# Side-chain chemistry of a minibinder for an archaeal DNA-binding protein

The target, a DNA-binding protein from Archaea, poses a problem of mixed chemistry. Its largely helical site places aromatic and aliphatic groups among polar and charged ones, so a binder must cover nonpolar surface while accommodating neighbors that would otherwise be solvated. All structures and binding outcomes here are predictions from modeled complexes, not measurements.

Target sequence: MREIVQEWVDKGNSDFIAAKTLASKEGLENQTGFHCQQAIEKWLKAYLIKQGEEIRKIHDLTALVIDCEKYDSAFQELEPLVEGITDFAVEFRYPGGNATPEEVQDALNKTNKVRDFLIPKIE

Starting 64-residue minibinder: SAKEEEIEGLKIIIEASIDDYNELLDDPDFDPNDPEDRYYKRSYFEDIEIAIKLIKEIRREMKQ

Structure prediction before any mutation:
């Protein structure tokens, strides 16, 4: 595996560790979801870099998944998984915008499914 | 111990968030007036603050 691709995989793995660590703390639901979004973003970027693309400043998970579909149509399976996770990155600074514990657990479950799909394709 | 392992996880958050913060600010397309860029900059900084606070709390608990 190219050194730069491994670096982005490691970044995503660190964000998933962060999500799981913060999930054990009450009141950090938005931060937990933020790290779920960051983990997926970095894993998707690792895949695109492996395909020869340059790193771009982009956070939209659906856009990144669609880019991956250009190389492997199986990535369509990720679209429903990532659909709501982007919201953790954008909406949660507003009053009343906090994620519920149930939404956070759902994001963690979806992040784990994305990891199981994606990491074997990067190796 | 479990508390020592939790502190090590929080240190990983600090290191990763510092790297992400610096990478964002060093990106040629970074715009300090863009709402999305401001959100991510603030989010990485807040993660560092939260992790430091939690480490301090855990260390206080270990001294009892």
């Amino acid at each position: 595996m190219r050194e730069i691709v491994q670096e982005w995989v490691d970044k995503g793995n660190s964000d998933f560790i962060a999500a799981k660590t913060l999930a054990s703390k009450e009141g950090l639901e938005n931060q937990t979801g933020f790290h779920c979004q960051q983990a997926i973003e970095k894993w998707l970027k690792a895949y695109l870099i492996k395909q020869g693309e340059e790193i771009r400043k982009i956070h939209d998970l659906t856009a990144l998944v669609i880019d991956c579909e250009k190389y492997d149509s199986a990535f369509q399976e990720l679209e429903p998984l990532v659909e709501g996770i982007t919201d953790f990155a954008v909406e949660f600074r507003y009053p009343g915008g906090n994620a519920t514990p149930e939404e956070v657990q759902d994001a963690l479950n979806k992040t784990n499914k994305v990891r199981d799909f994606l990491i074997p394709k990067i190796e | 111990s479990a508390k020592e392992e939790e502190i090590e996880g929080l240190k990983i958050i600090i290191e990763a968030s510092i790297d992400d913060y610096n990478e964002l600010l060093d990106d040629p397309d970074f715009d300090p007036n863009d709402p999305e860029d401001r959100y991510y900059k603030r989010s990485y900084f807040e993660d560092i603050e939260i992790a430091i606070k939690l480490i301090k709390e855990i260390r206080r608990e270990m001294k009892q």

The binder presents two helices joined by a loop. Each round applies a pair of changes to the template, the best design so far, and is judged against it. Changed positions always belong to the binder.

## 1. Positions 30 and 37

With F30->V and D37->K, the design underperforms the template in silico by a wide margin, and neither change is kept. D37, on helix 2, forms a salt bridge with target K57, which loop residue F30 only grazes. Neither replacement holds a contact. Placing lysine near lysine is the likelier cost, and a new bridge from binder D27 to K57 does not compensate.

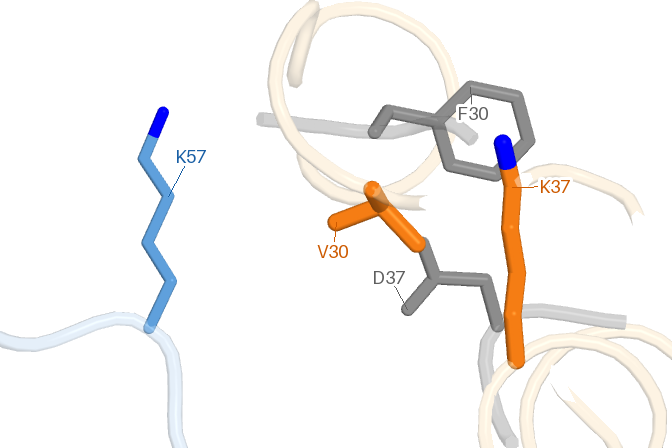
D37->K and F30->V near target K57, with old side chains in gray, new ones in orange and target residues in blue. These views use one predicted model apiece and draw its polar contacts as dashes; the text goes by what most predictions agree on, which may be fewer bonds.

## 2. Positions 36 and 39

E36->D with Y39->Q underperforms in silico and is dropped. On helix 2, the shorter aspartate no longer reaches target H59. Y39 lies against target F34, A89 and R93 and hydrogen-bonds to the A89 backbone, whereas glutamine retains only R93. Lost reach and lost aromatic surface may both contribute.

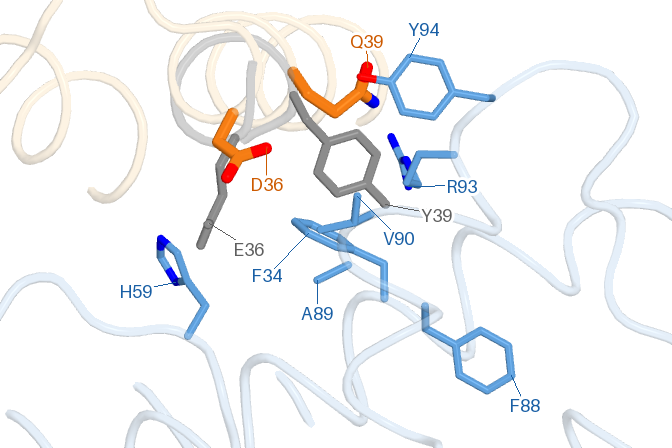
Y39->Q and E36->D with target F34, H59, A89 and R93.

## 3. Positions 6 and 37

The E6->N and D37->N variant underperforms heavily in silico, leaving the template unchanged. In the template, E6 on helix 1 pairs with target K25, and D37 with target K57. Neutral amides cannot form these salt bridges, which may explain the result, but the modeled placement is too uncertain to assign new contacts.

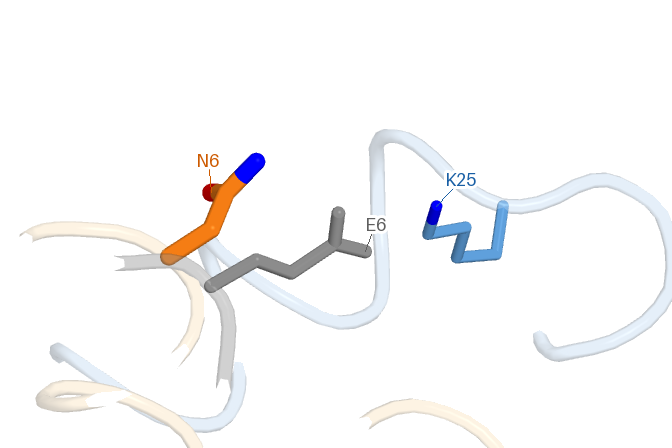
E6->N beside target K25.

## 4. Positions 19 and 27

Combining D19->Q and D27->E gives a design that underperforms in silico and is set aside. Position 19, on helix 1, remains marginal to target K11. In the loop, E27 turns a simple contact with target K57 into a salt bridge, and binder D29 adds another. Binder Y44, however, loses its packing against target Q38, so extra charge pairs do not guarantee a gain.

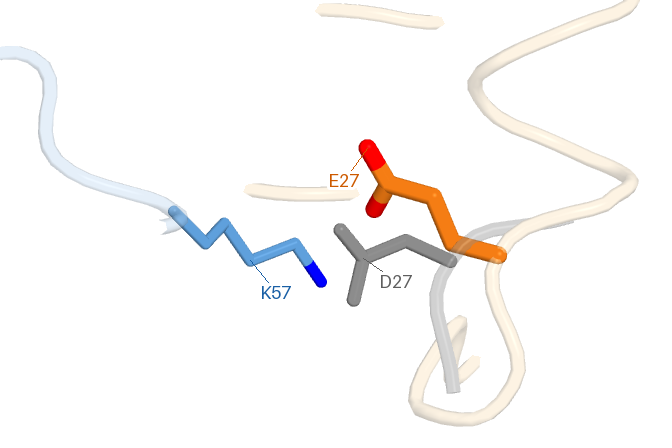
D27->E beside target K57.

## 5. Positions 35 and 54

P35->K and L54->S, both on helix 2, together underperform in silico and are discarded. Lysine gives up the faint contact of P35 with target R93. Serine still meets target K25, but offers less nonpolar surface than leucine to that residue's aliphatic stem, a possible source of the decline.

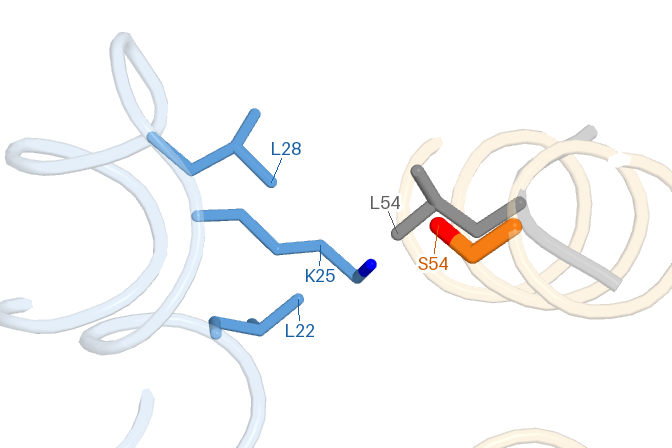
L54->S with target L22, K25 and L28.

## 6. Positions 13 and 39

With I13->V and Y39->F, the design outperforms the template in silico by a wide margin and replaces it. On helix 1, valine keeps target A18 and L22 but releases T21. Phenylalanine preserves the contacts with target F34, A89 and R93 without the backbone hydrogen bond. The salt bridge from binder E23 to target K11 also disappears. Smaller, nonpolar groups may fit these surfaces more comfortably, although neither change can be credited alone.

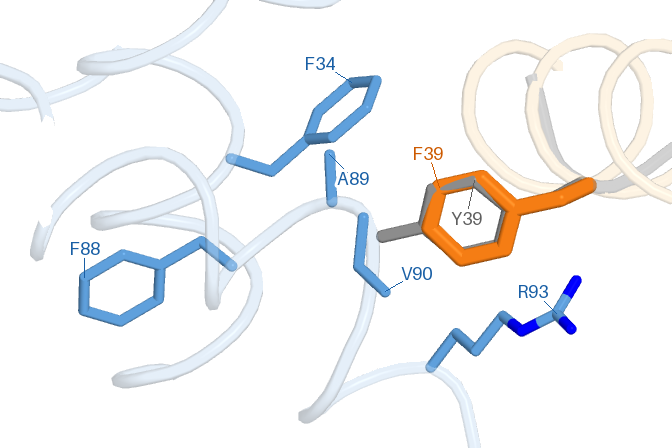
Y39->F with target F34, A89 and R93.

## 7. Positions 24 and 35

L24->N with P35->E underperforms the new template sharply in silico and is not retained. Asparagine loses the slight contact of L24, on helix 1, with target K57, while position 35 moves from brushing target R93 to brushing Y94. Binder F39 also leaves target A89. These modest differences do not readily explain so large a decline.

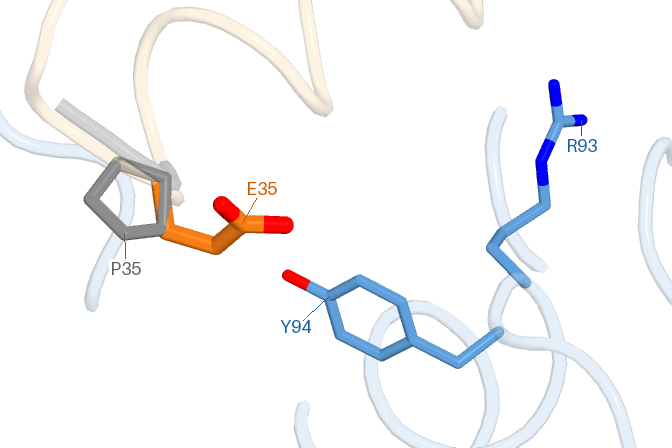
P35->E near target R93 and Y94.

## 8. Positions 10 and 47

A design carrying L10->Q and D47->N underperforms severely in silico, so the template stands. Q10, on helix 1, still meets target T21, and N47, on helix 2, keeps the hydrogen bond to target H35. Elsewhere, binder V13 loses target L22 and binder F39 loses target A89. A polar group at position 10 may unsettle the neighboring nonpolar contacts.

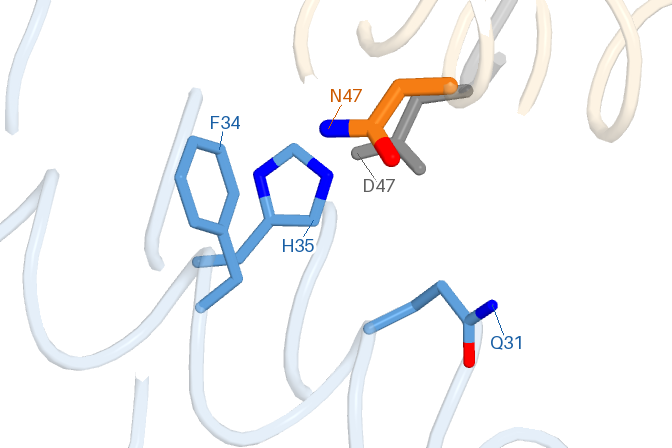
D47->N with target Q31, F34 and H35.

## 9. Positions 36 and 40

E36->D and Y40->P produce a design that greatly underperforms in silico and is rejected. D36 again falls short of target H59, and proline removes the ring that rests on target F34 and H59. The binder shifts, breaking its D37 bridge to target K57 and its Y44 hydrogen bond to target Q38. Proline, lacking a backbone NH, may also distort helix 2.

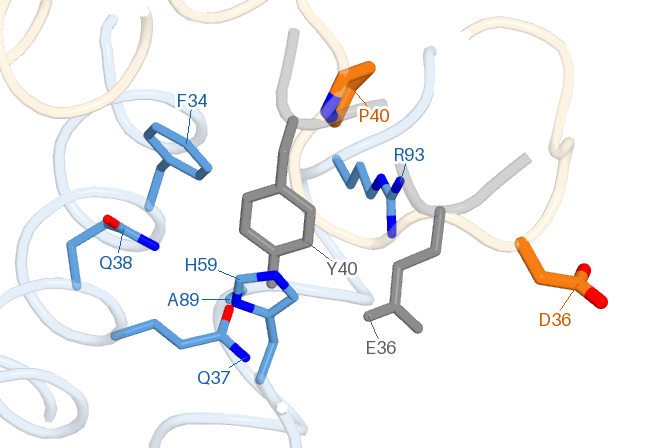
Y40->P and E36->D with target F34, Q37, Q38 and H59.

## 10. Positions 13 and 30

V13->I paired with F30->K underperforms by a large margin in silico, and both changes are dropped. Isoleucine regains target T21 alongside A18 and L22, while lysine, like phenylalanine, only skims target K57. The result fits a preference for valine at position 13, but losing the loop's aromatic ring could equally be responsible.

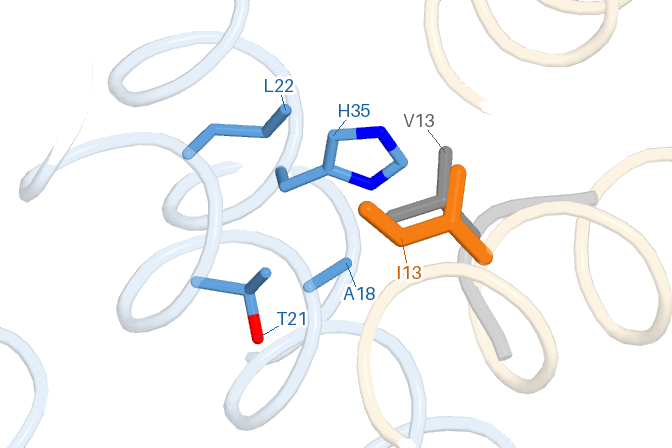
V13->I with target A18, T21 and L22.

## 11. Positions 35 and 47

With P35->T and D47->E, the design performs on a par with the template in silico and is not adopted. Threonine holds no lasting contact. Glutamate keeps the hydrogen bond to target H35, lies against Q31, F34 and H35, and forms a salt bridge with R93. These gains may be offset as binder F39 loses target A89 and binder I50 loses target L28.

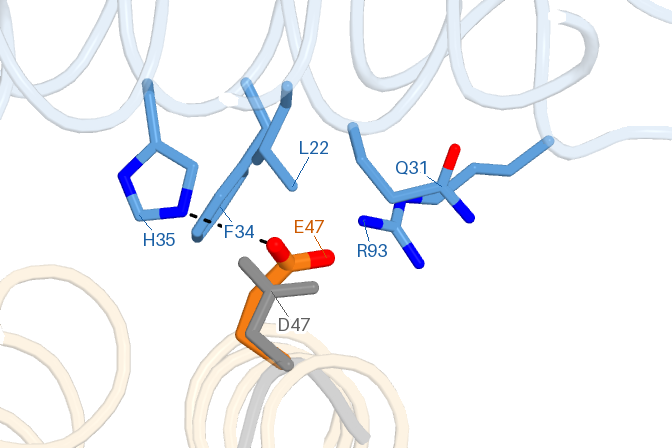
D47->E with target Q31, F34, H35 and R93.

## 12. Positions 20 and 35

The D20->Q and P35->I pair strongly underperforms in silico and is abandoned. D20, on helix 1, bridges to target K42 while sitting near the like-charged target D15. Glutamine removes that repulsion but reduces the bridge to a simple contact. Position 35 stays marginal to target R93, suggesting that the K42 pairing is worth its unfavorable neighbor.

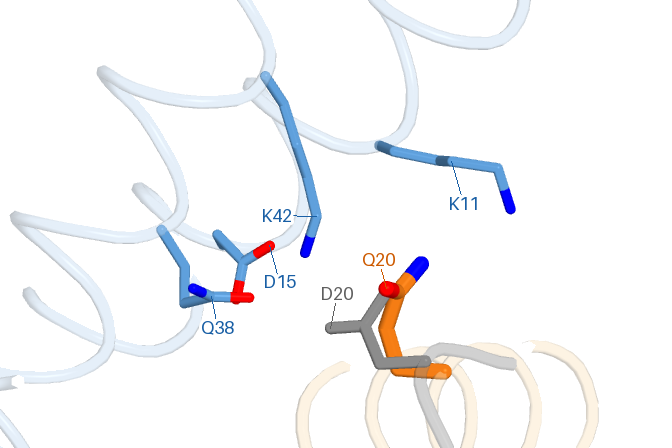
D20->Q with target K11, D15, Q38 and K42.

## 13. Positions 37 and 47

Introducing D37->S and D47->E makes the design underperform drastically in silico, and the template remains. Serine loses target K57 altogether, while E47 hydrogen-bonds to target H35 and touches Q31, this time without bridging to R93. Because D47->E is tolerated in round 11, the missing K57 salt bridge is the more probable cause.

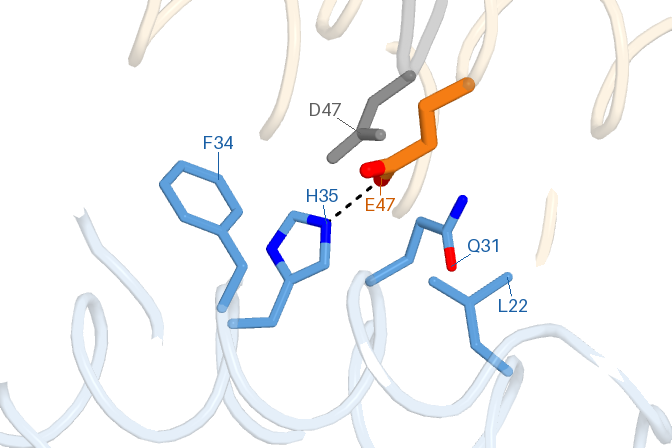
D47->E with target L22, Q31, F34 and H35.

## 14. Positions 10 and 39

L10->V with F39->K underperforms substantially in silico and is not carried forward. The shorter valine scarcely reaches target T21, and binder L54 loses target K25. Lysine forfeits the phenyl ring's contacts with target F34, A89 and R93, plausibly because a cation suits neither nonpolar surface nor a neighboring arginine.

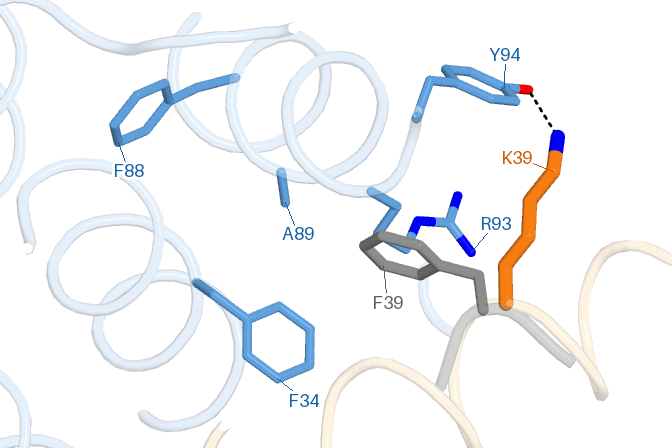
F39->K with target F34, A89 and R93.

## 15. Positions 40 and 47

The variant with Y40->T and D47->N underperforms by a wide margin in silico and is discarded. Threonine reaches neither target F34 nor H59, whereas N47 maintains the hydrogen bond to target H35. Together with round 9, this points to a need for the ring at position 40, though D47->N also accompanies the decline in round 8.

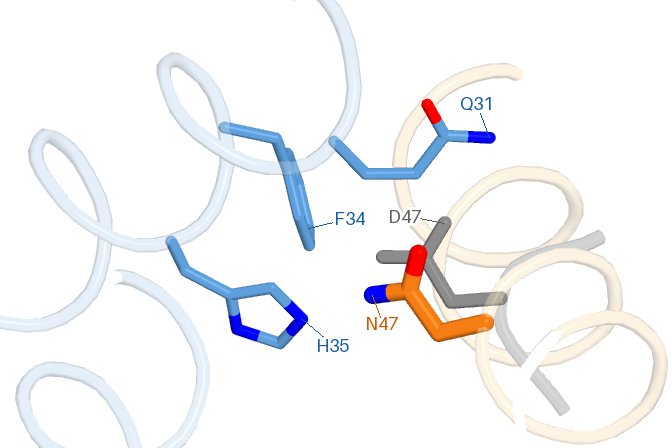
D47->N beside target H35, with Q31 and F34 nearby.

## 16. Positions 23 and 50

E23->W and I50->T jointly underperform in silico, so neither is kept. On helix 1, tryptophan retains the glutamate's contact with target W8 and extends to I55 and K57. On helix 2, threonine keeps target L28 but loses Q31, and binder F39 slips from target A89. The added aromatic surface may not repay these losses.

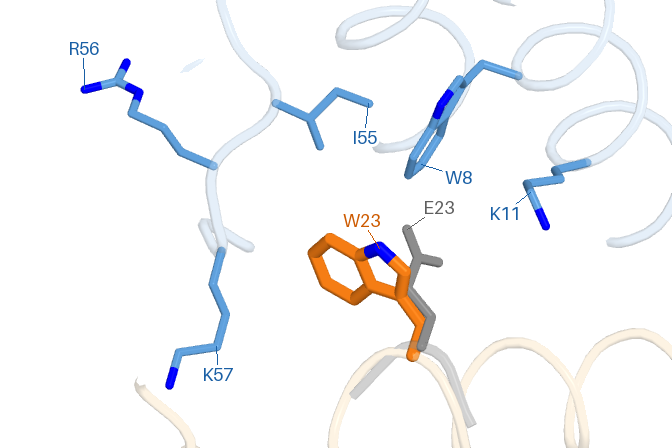
E23->W with target W8, K11, I55 and K57.

## 17. Positions 6 and 47

With E6->F and D47->S, the design outperforms the template in silico and takes its place. F6 trades the salt bridge with target K25 for packing against target T21. S47 preserves the hydrogen bond to target H35, and binder E23 leaves target W8 to pair with K11. Added nonpolar contact and a smaller, neutral partner for histidine are both plausible benefits, which this round cannot separate.

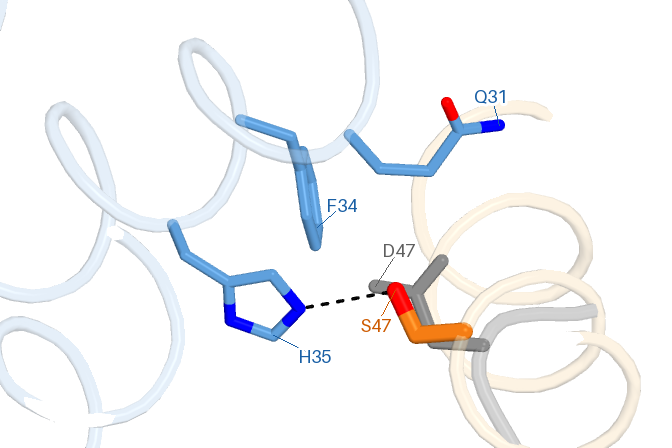
D47->S with target Q31, F34 and H35.

## The resulting design

The best design overall carries E6->F, I13->V, Y39->F and D47->S. It far outperforms the starting binder in silico, with a confidently modeled interface.

Final sequence: SAKEEFIEGLKIVIEASIDDYNELLDDPDFDPNDPEDRFYKRSYFESIEIAIKLIKEIRREMKQ

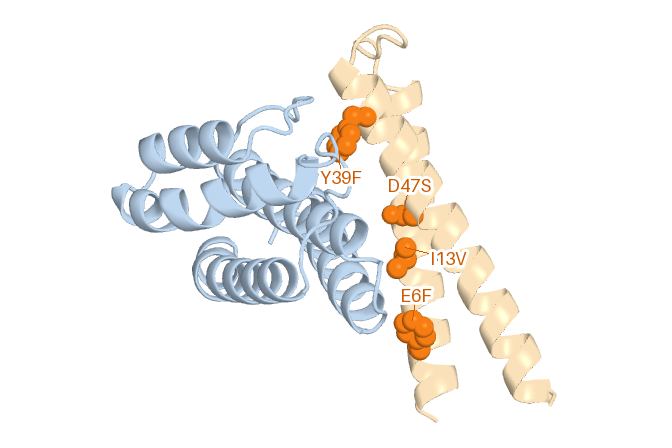
The final complex, with the target in pale blue, the binder in pale orange and side chains that differ from the start as orange spheres.

## What the predictions favor

Because every change is paired, these preferences are inferences. On helix 2, the predictions favor aromatic rings around target F34: binder F39, which also meets target F92 in the final model, and Y40, which also meets target H59. Binder Y44, never varied, adds another ring and a hydrogen bond to target Q38.

On helix 1, they favor nonpolar groups, with F6 and L10 against target T21 and a compact V13 against target A18 and L22. Binder I50 and L54 extend this coverage to target L28 and K25.

Acids are favored at binder positions 37 and 20, opposite target K57 and K42, whereas the bridge to target K25 appears dispensable. Position 47 hydrogen-bonds to target H35 in every form tried, and serine suffices.

The predictions argue against removing the acids at 20 and 37, replacing the rings at 39 and 40 with polar residues or proline, shortening E36, or making positions 10, 50 and 54 polar. Extra contacts are no guarantee of better predicted binding, so additions should preserve the aromatic cluster and its flanking salt bridges.